# Mutating an antibody Fv against a bacterial DUF6966 protein

The target was a bacterial DUF6966 domain-containing protein, possibly just one domain of it: MILRETTDILREIELLLESCKVGYAVIPKKYREELEKLSSDDSSGNQSVLSEIKRNMFAGMGSLNDVWISEDNGHVVKDEVSVNKELERLRNKLRQILENY

The starting antibody Fv: VH: DVQLQESGPSLVKPSQTLSLTCSVTGDSDGTNFWSWIRKFPGNRLEYMGYVDPKGDTLYNPSLKSRISITRDTSKNQYYLDLNSVTTEDTATYYCANFEGDYWGQGTLVTVSA VL: DIVLTQSPATLSVTPGNSVSLSCRASQSIGSSLHWYQQKSHESPRLLIKYASELESGIPSRFRGRGRGTRFRLSINSVETEDFGMYFCQQSYRGKFTFGGGTKLEIK

Predicted starting complex, target first:
């Protein structure tokens, strides 16, 4: 359940960022693909990837926490307020799932 | 284990192009962003820009007319070109990962007639 | 553009004493403030990320705190290997700038 929820959220983040040509989209894509390759029975492998997501996407400079979608950052944006509100929603949802992990 | 190393000329004449290479080893997944940073005499640091895994770049606005960051992913090499240099471009140049936890050793480039 | 102002420019300290270094942002940056150490002839070394998160391998005598516009790096019981330059850097909304640095030197 946490694995499927995490994969679904990563996909939503990936698609949102790709739709705006945000280069960070490669990171949620990477982790989504890694989780999709693992068997649900491989609890050690799944826990390793989930731990890496928590460490790398929510800590440090240039993590998901620093992503802002704007033309000034070189992105393709119709409604900057709307897309960043959606990004914040998805970021918070992923953070909350991983905190319960 | 990721390692970065800068290489290129240590002396460049004014008005020429400063060209540096960052060689990366130990990076296996191809999703990293790579940055160039420089340190001036007097210990001031300046973030110059980065290149992402798709080859797209973001540059410091103060350098935007003169800077180019490119890559050759088959060689795991990342390049800095800075056009029309002056003596004020004399600095130690670093490449680093986007997160700032891996840095090259730095290379001093002097711009002098 | 976000300007980071570090103070003092130079701080002289006797080993064993504690110090606090200041970084002020020209606008609120939440917790998107990081601290680096750079010793002579070395590359910058990440110490603190996101205002207060200690980087792996950094001694616990280093502590970061702050939010918004005012940030501090504290070093409890300074050791001889701690002397050098200290830089703050911000990453708010995908923009990166450095502060001017504080030199920590032996008194």
């Amino acid at each position: 359940m946490i694995l499927r929820e995490t994969t679904d959220i990563l996909r939503e983040i990936e698609l949102l960022l790709e739709s705006c040509k945000v280069g960070y989209a490669v990171i949620p894509k990477k982790y989504r693909e890694e989780l999709e390759k693992l068997s649900s029975d491989d609890s050690s492998g799944n826990q390793s990837v989930l731990s890496e997501i928590k460490r790398n996407m929510f800590a440090g400079m240039g993590s998901l926490n620093d992503v802002w979608i704007s033309e000034d950052n070189g992105h393709v944006v119709k409604d900057e307020v709307s897309v960043n509100k959606e990004l914040e929603r998805l970021r918070n949802k992923l953070r909350q799932i991983l905190e319960n992990y | 284990d990721v390692q970065l190393q800068e290489s290129g000329p240590s002396l460049v004449k004014p008005s020429q192009t400063l060209s540096l290479t960052c060689s990366v080893t130990g990076d296996s997944d191809g999703t990293n962003f790579w940055s160039w940073i420089r340190k001036f005499p007097g210990n001031r640091l300046e973030y110059m820009g980065y290149v992402d895994p798709k080859g797209d770049t973001l540059y410091n606005p103060s350098l935007k007319s003169r800077i180019s960051i490119t890559r050759d992913t088959s060689k795991n090499q990342y390049y800095l070109d800075l056009n029309s240099v002056t003596t004020e471009d004399t600095a130690t140049y670093y490449c680093a990962n986007f997160e700032g936890d891996y840095w090259g050793q730095g290379t001093l480039v002097t711009v002098s007639a | 553009d976000i300007v980071l102002t570090q103070s003092p420019a130079t701080l002289s300290v006797t080993p064993g004493n504690s110090v606090s270094l200041s970084c002020r942002a020209s606008q609120s940056i939440g917790s998107s403030l990081h601290w680096y150490q750079q010793k002579s002839h070395e590359s910058p070394r990440l110490l603190i990320k996101y205002a207060s998160e200690l980087e792996s391998g950094i001694p616990s005598r280093f502590r970061g705190r702050g939010r918004g516009t005012r940030f501090r790096l504290s070093i409890n019981s300074v050791e001889t290997e701690d002397f050098g330059m200290y830089f703050c850097q911000q990453s708010y909304r995908g923009k990166f700038t450095f502060g001017g640095g504080t030199k920590l030197e032996i008194k």

The site combined helical target residues (G23, Y24, V26, I27, K30, N56, N65 and D66) with loop residues (A59 through S63, V67, W68, D72 and N73). Numbering is sequential along each chain. Nothing was measured: all structures and effects on binding were computed.

## Heavy D52F and light Y50P

Heavy D52, in CDR-H2, grazed target G23. Light Y50, in CDR-L2, packed against target G60 and N65 and hydrogen-bonded to S63 and D66. Compared with the parent sequence, the best design so far, this pair ranked lower for predicted binding and was dropped.

F52 packed against target G23 and Y24, but P50 only brushed A59 and G60. Losing the tyrosine's hydrogen bonds may have outweighed the new packing.

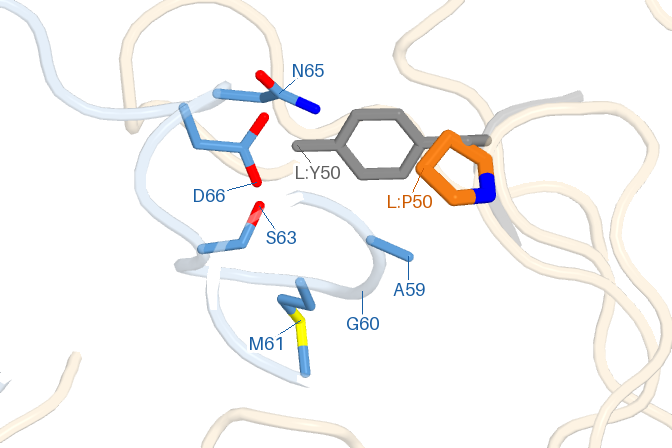
Light Y50P near target A59, G60, M61, S63, N65 and D66, with the old side chain gray, the new one orange and the target blue. Each close-up shows one of several predicted models, with close polar atoms joined by dashes; the text follows the consensus of the predictions, so the two can differ.

## Heavy P53L and light R93G

Heavy P53 rested on target V26. Light R93, in CDR-L3, lay against target W68 and made a backbone hydrogen bond to N73. Scoring suggested far poorer binding.

No reliable pose emerged. Glycine offers no side chain to cover W68, and removing proline could loosen CDR-H2, so either mutation might have been responsible.

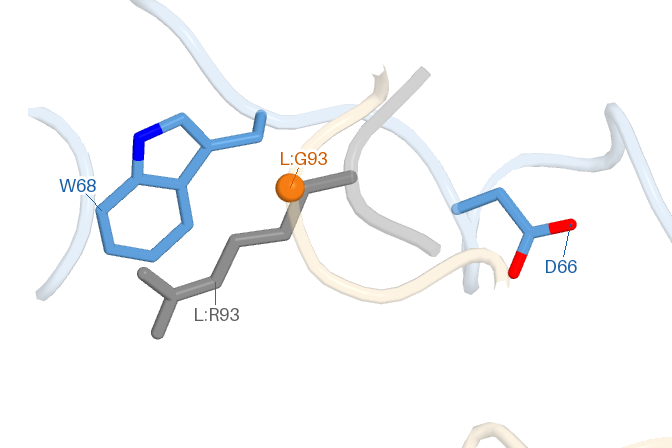
Light R93G near target D66 and W68.

## Heavy G100S and light R93V

Heavy G100, in CDR-H3, made only glancing contact with target M61, while light R93 covered W68. The predicted verdict was a large impairment.

The complex could not be modelled with confidence. Valine may be too short to replace arginine, though serine could also have disturbed CDR-H3.

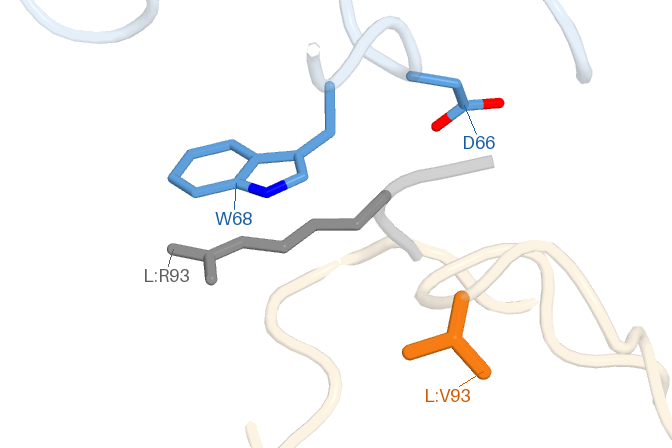
Light R93V, laid onto the parent's pose, near target D66 and W68.

## Light S32E and light F96L

Light S32, in CDR-L1, hydrogen-bonded to target D66, and light F96, in CDR-L3, packed against M61. The computed effect on binding was strongly unfavorable.

The pose was uncertain. Glutamate would bring a negative charge close to D66, and leucine would offer M61 less surface; either could have hurt.

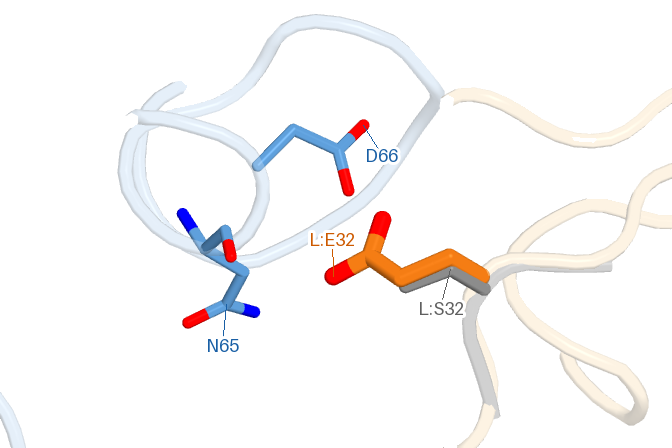
Light S32E, laid onto the parent's pose, near target N65 and D66.

## Heavy P53R and light R93K

These mutations replaced the heavy proline on target V26 and the light arginine on W68. Benchmarked against the parent sequence, the design ranked far lower for predicted binding.

It had no dependable pose. Lysine keeps the charge but lacks arginine's flat guanidinium group, which suits aromatic rings. The bulky heavy-chain substitution was an equally possible cause.

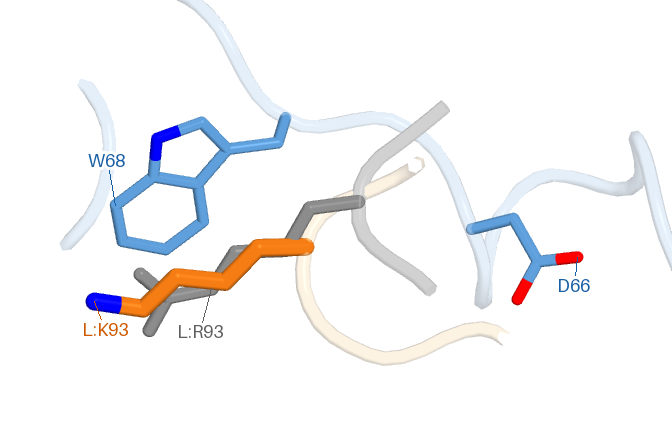
Light R93K near target D66 and W68.

## Heavy F98W

Heavy F98, in CDR-H3, packed against target G62. Scoring the mutation suggested essentially unchanged binding, and the parent sequence stayed.

Tryptophan kept G62 and reached target Y24, while heavy F33 lost its packing on G23. The gain and loss may have cancelled.

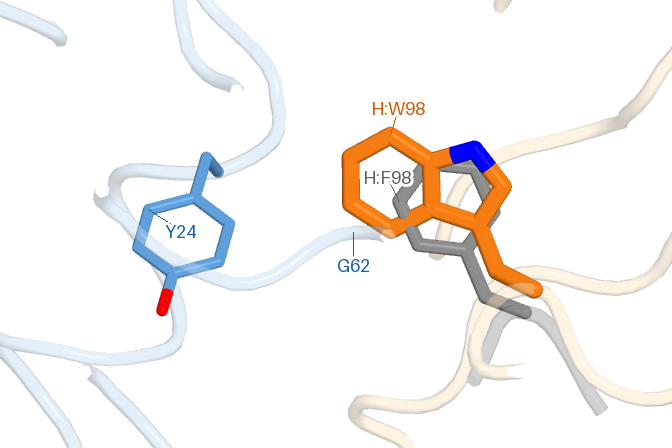
Heavy F98W near target Y24 and G62.

## Light S91N

Light S91, in CDR-L3, sat against target M61 and hydrogen-bonded to D66. Asparagine here was predicted to be a severe impairment.

No trustworthy pose was found. Asparagine can also donate hydrogen bonds, so the likely difficulty was fitting a larger side chain between M61 and D66.

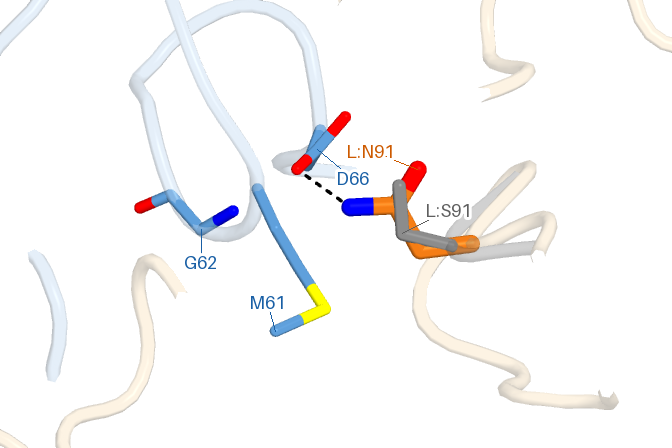
Light S91N near target M61, G62 and D66.

## Heavy F98Y

This mutation added a hydroxyl to the heavy-chain ring resting on target G62. Its computed effect on binding was about nil, and it was not kept.

Tyrosine made the same contact, and its hydroxyl apparently found no partner on the target.

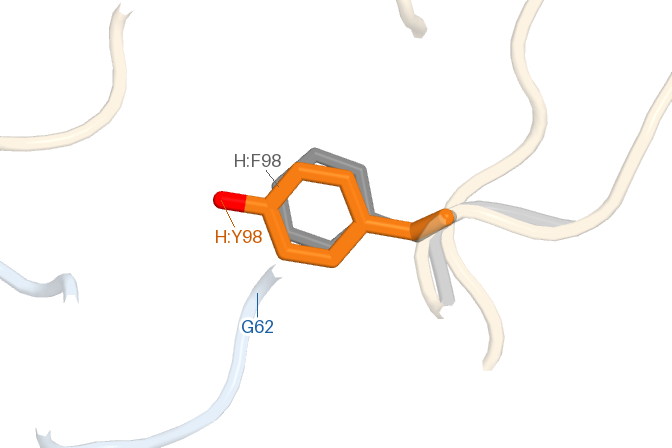
Heavy F98Y near target G62.

## Heavy F98M and light R93N

Heavy F98 met target G62, and light R93 met W68 and N73. Against the parent sequence, the double mutant ranked much lower for predicted binding.

Its placement was unreliable. Position 98 had tolerated other residues, so suspicion fell on losing the arginine, although methionine was not tested alone.

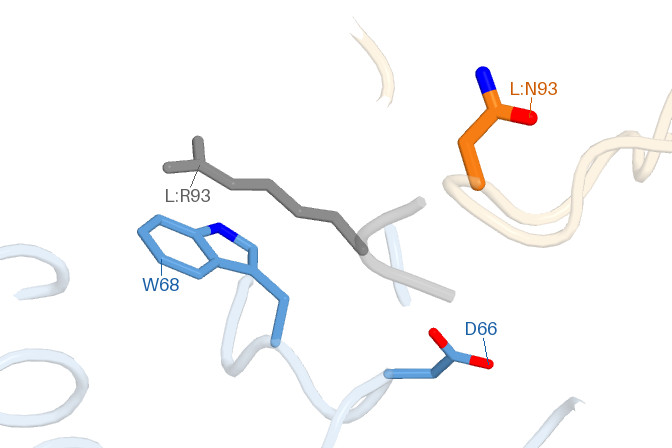
Light R93N, laid onto the parent's pose, near target D66 and W68.

## Heavy E99K

Heavy E99, in CDR-H3, only skimmed target M61. Scoring the charge reversal suggested better binding, and this design became the parent sequence.

Lysine hydrogen-bonded to the backbone of target N56, while heavy F33 lost its packing on Y24. A long side chain ending in an amine can donate to a backbone carbonyl, which glutamate ordinarily cannot, and that probably explained the gain.

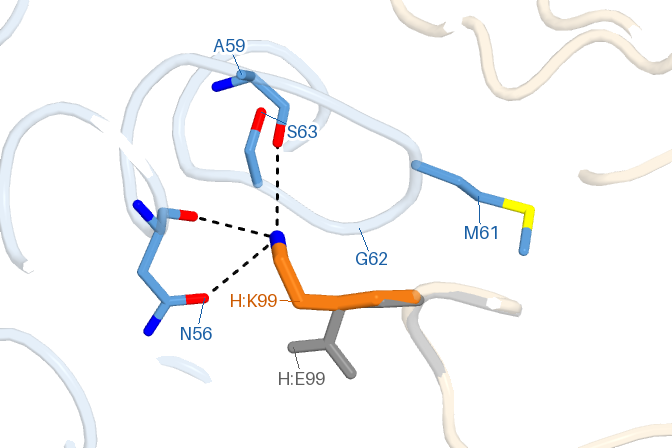
Heavy E99K near target N56, A59, M61, G62 and S63.

## Heavy K99W

Tryptophan replaced the heavy-chain lysine that reached the backbone of target N56. The prediction was an impairment, so lysine stayed.

W99 packed against target I27, M61 and G62 and hydrogen-bonded to the backbones of M61 and G62. These richer contacts did not explain the decline; perhaps the N56 bond or the positive charge mattered more.

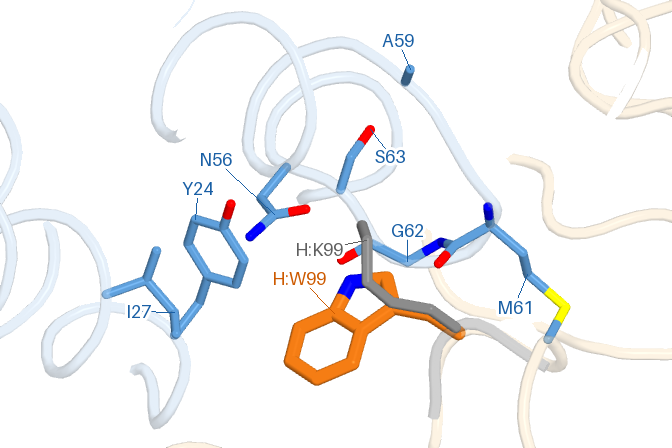
Heavy K99W near target Y24, I27, N56, A59, M61, G62 and S63.

## Light R93V

Here the light-chain arginine contacting target W68 and N73 was changed alone. The computed effect on binding was heavily unfavorable.

Again there was no convincing pose, and this time valine alone was responsible. It retains a backbone for hydrogen bonding, so the cause was probably lost packing on W68 or an altered loop shape.

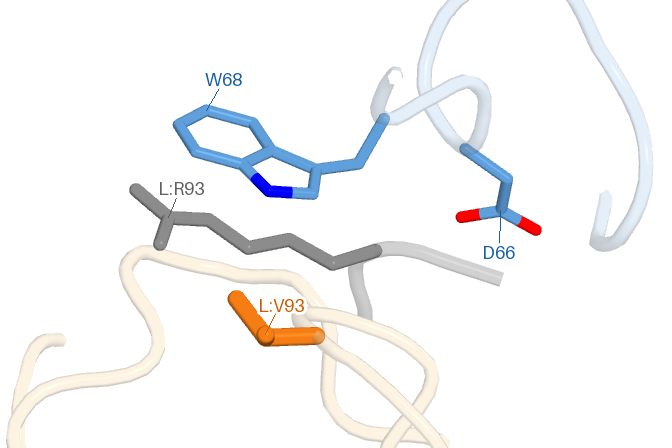
Light R93V near target D66 and W68.

## Heavy F98L and light G94W

Heavy F98 lay on target G62, and light G94, in CDR-L3, shared a backbone-to-backbone hydrogen bond with D66. The design ranked above the parent sequence for predicted binding, and both mutations were carried forward.

L98 still touched G62. W94 kept the backbone bond and added packing against target G62, D66, V67 and N73. Elsewhere, heavy T31 gained packing on I27 and heavy D29 lost it on K30. Tryptophan plausibly filled space that glycine left empty, but neither mutation was tested alone.

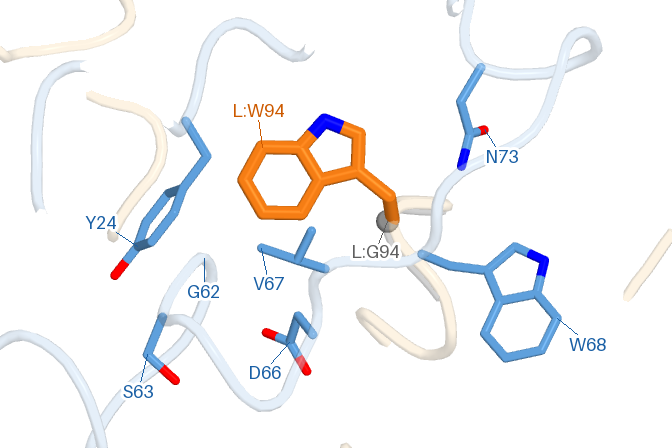
Light G94W near target Y24, G62, S63, D66, V67, W68 and N73.

## Heavy L58M

Heavy L58, in CDR-H2, packed against target N73. Scoring suggested much the same binding with methionine, so leucine remained.

Methionine preserved the contact, as might be expected of a similarly sized, flexible, nonpolar side chain.

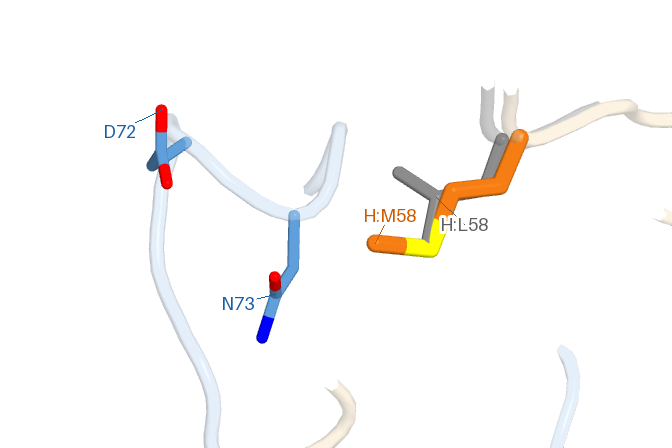
Heavy L58M near target D72 and N73.

## Heavy L58I and light S91R

Heavy L58 leaned on target N73, while light S91 contacted M61 and D66. Together, the mutations were predicted to impair binding greatly.

I58 scarcely reached N73, and R91 kept M61 but lost the D66 hydrogen bond. Light L46 gained packing on M61, but the contacts of heavy K99 with the N56 backbone, heavy T31 with V26 and light K49 with G60 disappeared. As with asparagine, crowding at position 91 was a plausible cause, though isoleucine may have contributed.

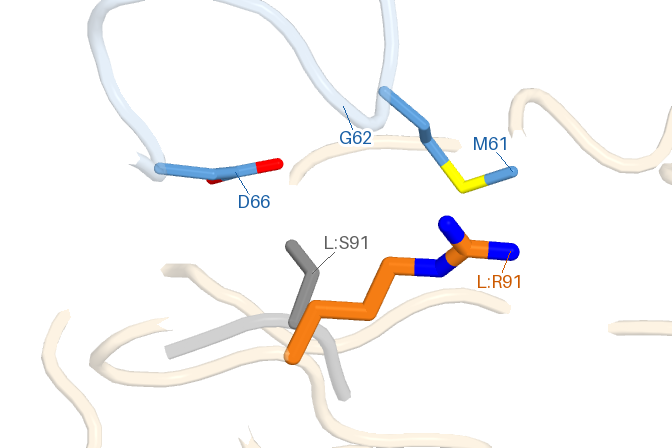
Light S91R near target M61, G62 and D66.

## Light R93I and light W94Y

Light R93 covered target W68, and neighboring W94 spanned G62, D66, V67 and N73. The computed effect on binding was sharply unfavorable, and the parent sequence stood.

No credible pose resulted. Isoleucine is branched like valine and may have shared its problem, leaving tyrosine's own effect unknown.

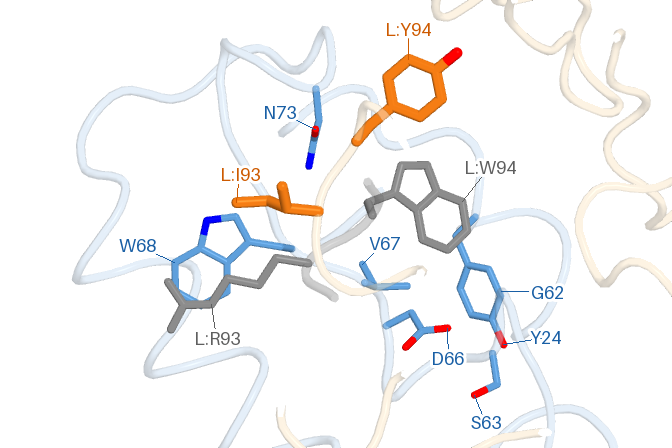
Light W94Y and R93I, laid onto the parent's pose, near target Y24, G62, S63, D66, V67, W68 and N73.

## The best design

The best design carried heavy F98L, heavy E99K and light G94W: VH: DVQLQESGPSLVKPSQTLSLTCSVTGDSDGTNFWSWIRKFPGNRLEYMGYVDPKGDTLYNPSLKSRISITRDTSKNQYYLDLNSVTTEDTATYYCANLKGDYWGQGTLVTVSA VL: DIVLTQSPATLSVTPGNSVSLSCRASQSIGSSLHWYQQKSHESPRLLIKYASELESGIPSRFRGRGRGTRFRLSINSVETEDFGMYFCQQSYRWKFTFGGGTKLEIK

Its predicted binding ranked far above the start, and its interface was modelled with confidence.

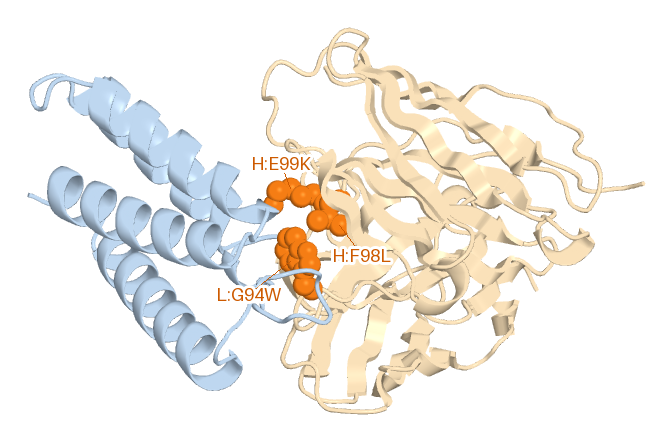
The final complex, with the target pale blue, the binder pale orange and the side chains that differ from the start as orange spheres.

## What this target wants

The predictions favor a light chain that surrounds target M61 and D66. Light H34, Q89 and F96 packed against the methionine, while the hydroxyls of light S32, Y50 and S91 hydrogen-bonded to the aspartate. They also favor arginine at light 93 against W68, and the best design retained light K95's salt bridge to D72. Tryptophan at light 94 added broad packing and was favored together with leucine at heavy 98.

On the heavy chain, the predictions favor lysine at 99, reaching target N56, over glutamate or tryptophan. Heavy 98 accepted several bulky side chains against G62, and heavy 58 took leucine or methionine against N73. Heavy D29, T31, F33 and P53 held the helix from G23 to K30.

The clearest changes to avoid are replacing light R93 and enlarging light S91. Weaker evidence, from paired mutations, argues against putting an acid beside target D66 or replacing light Y50 or heavy P53.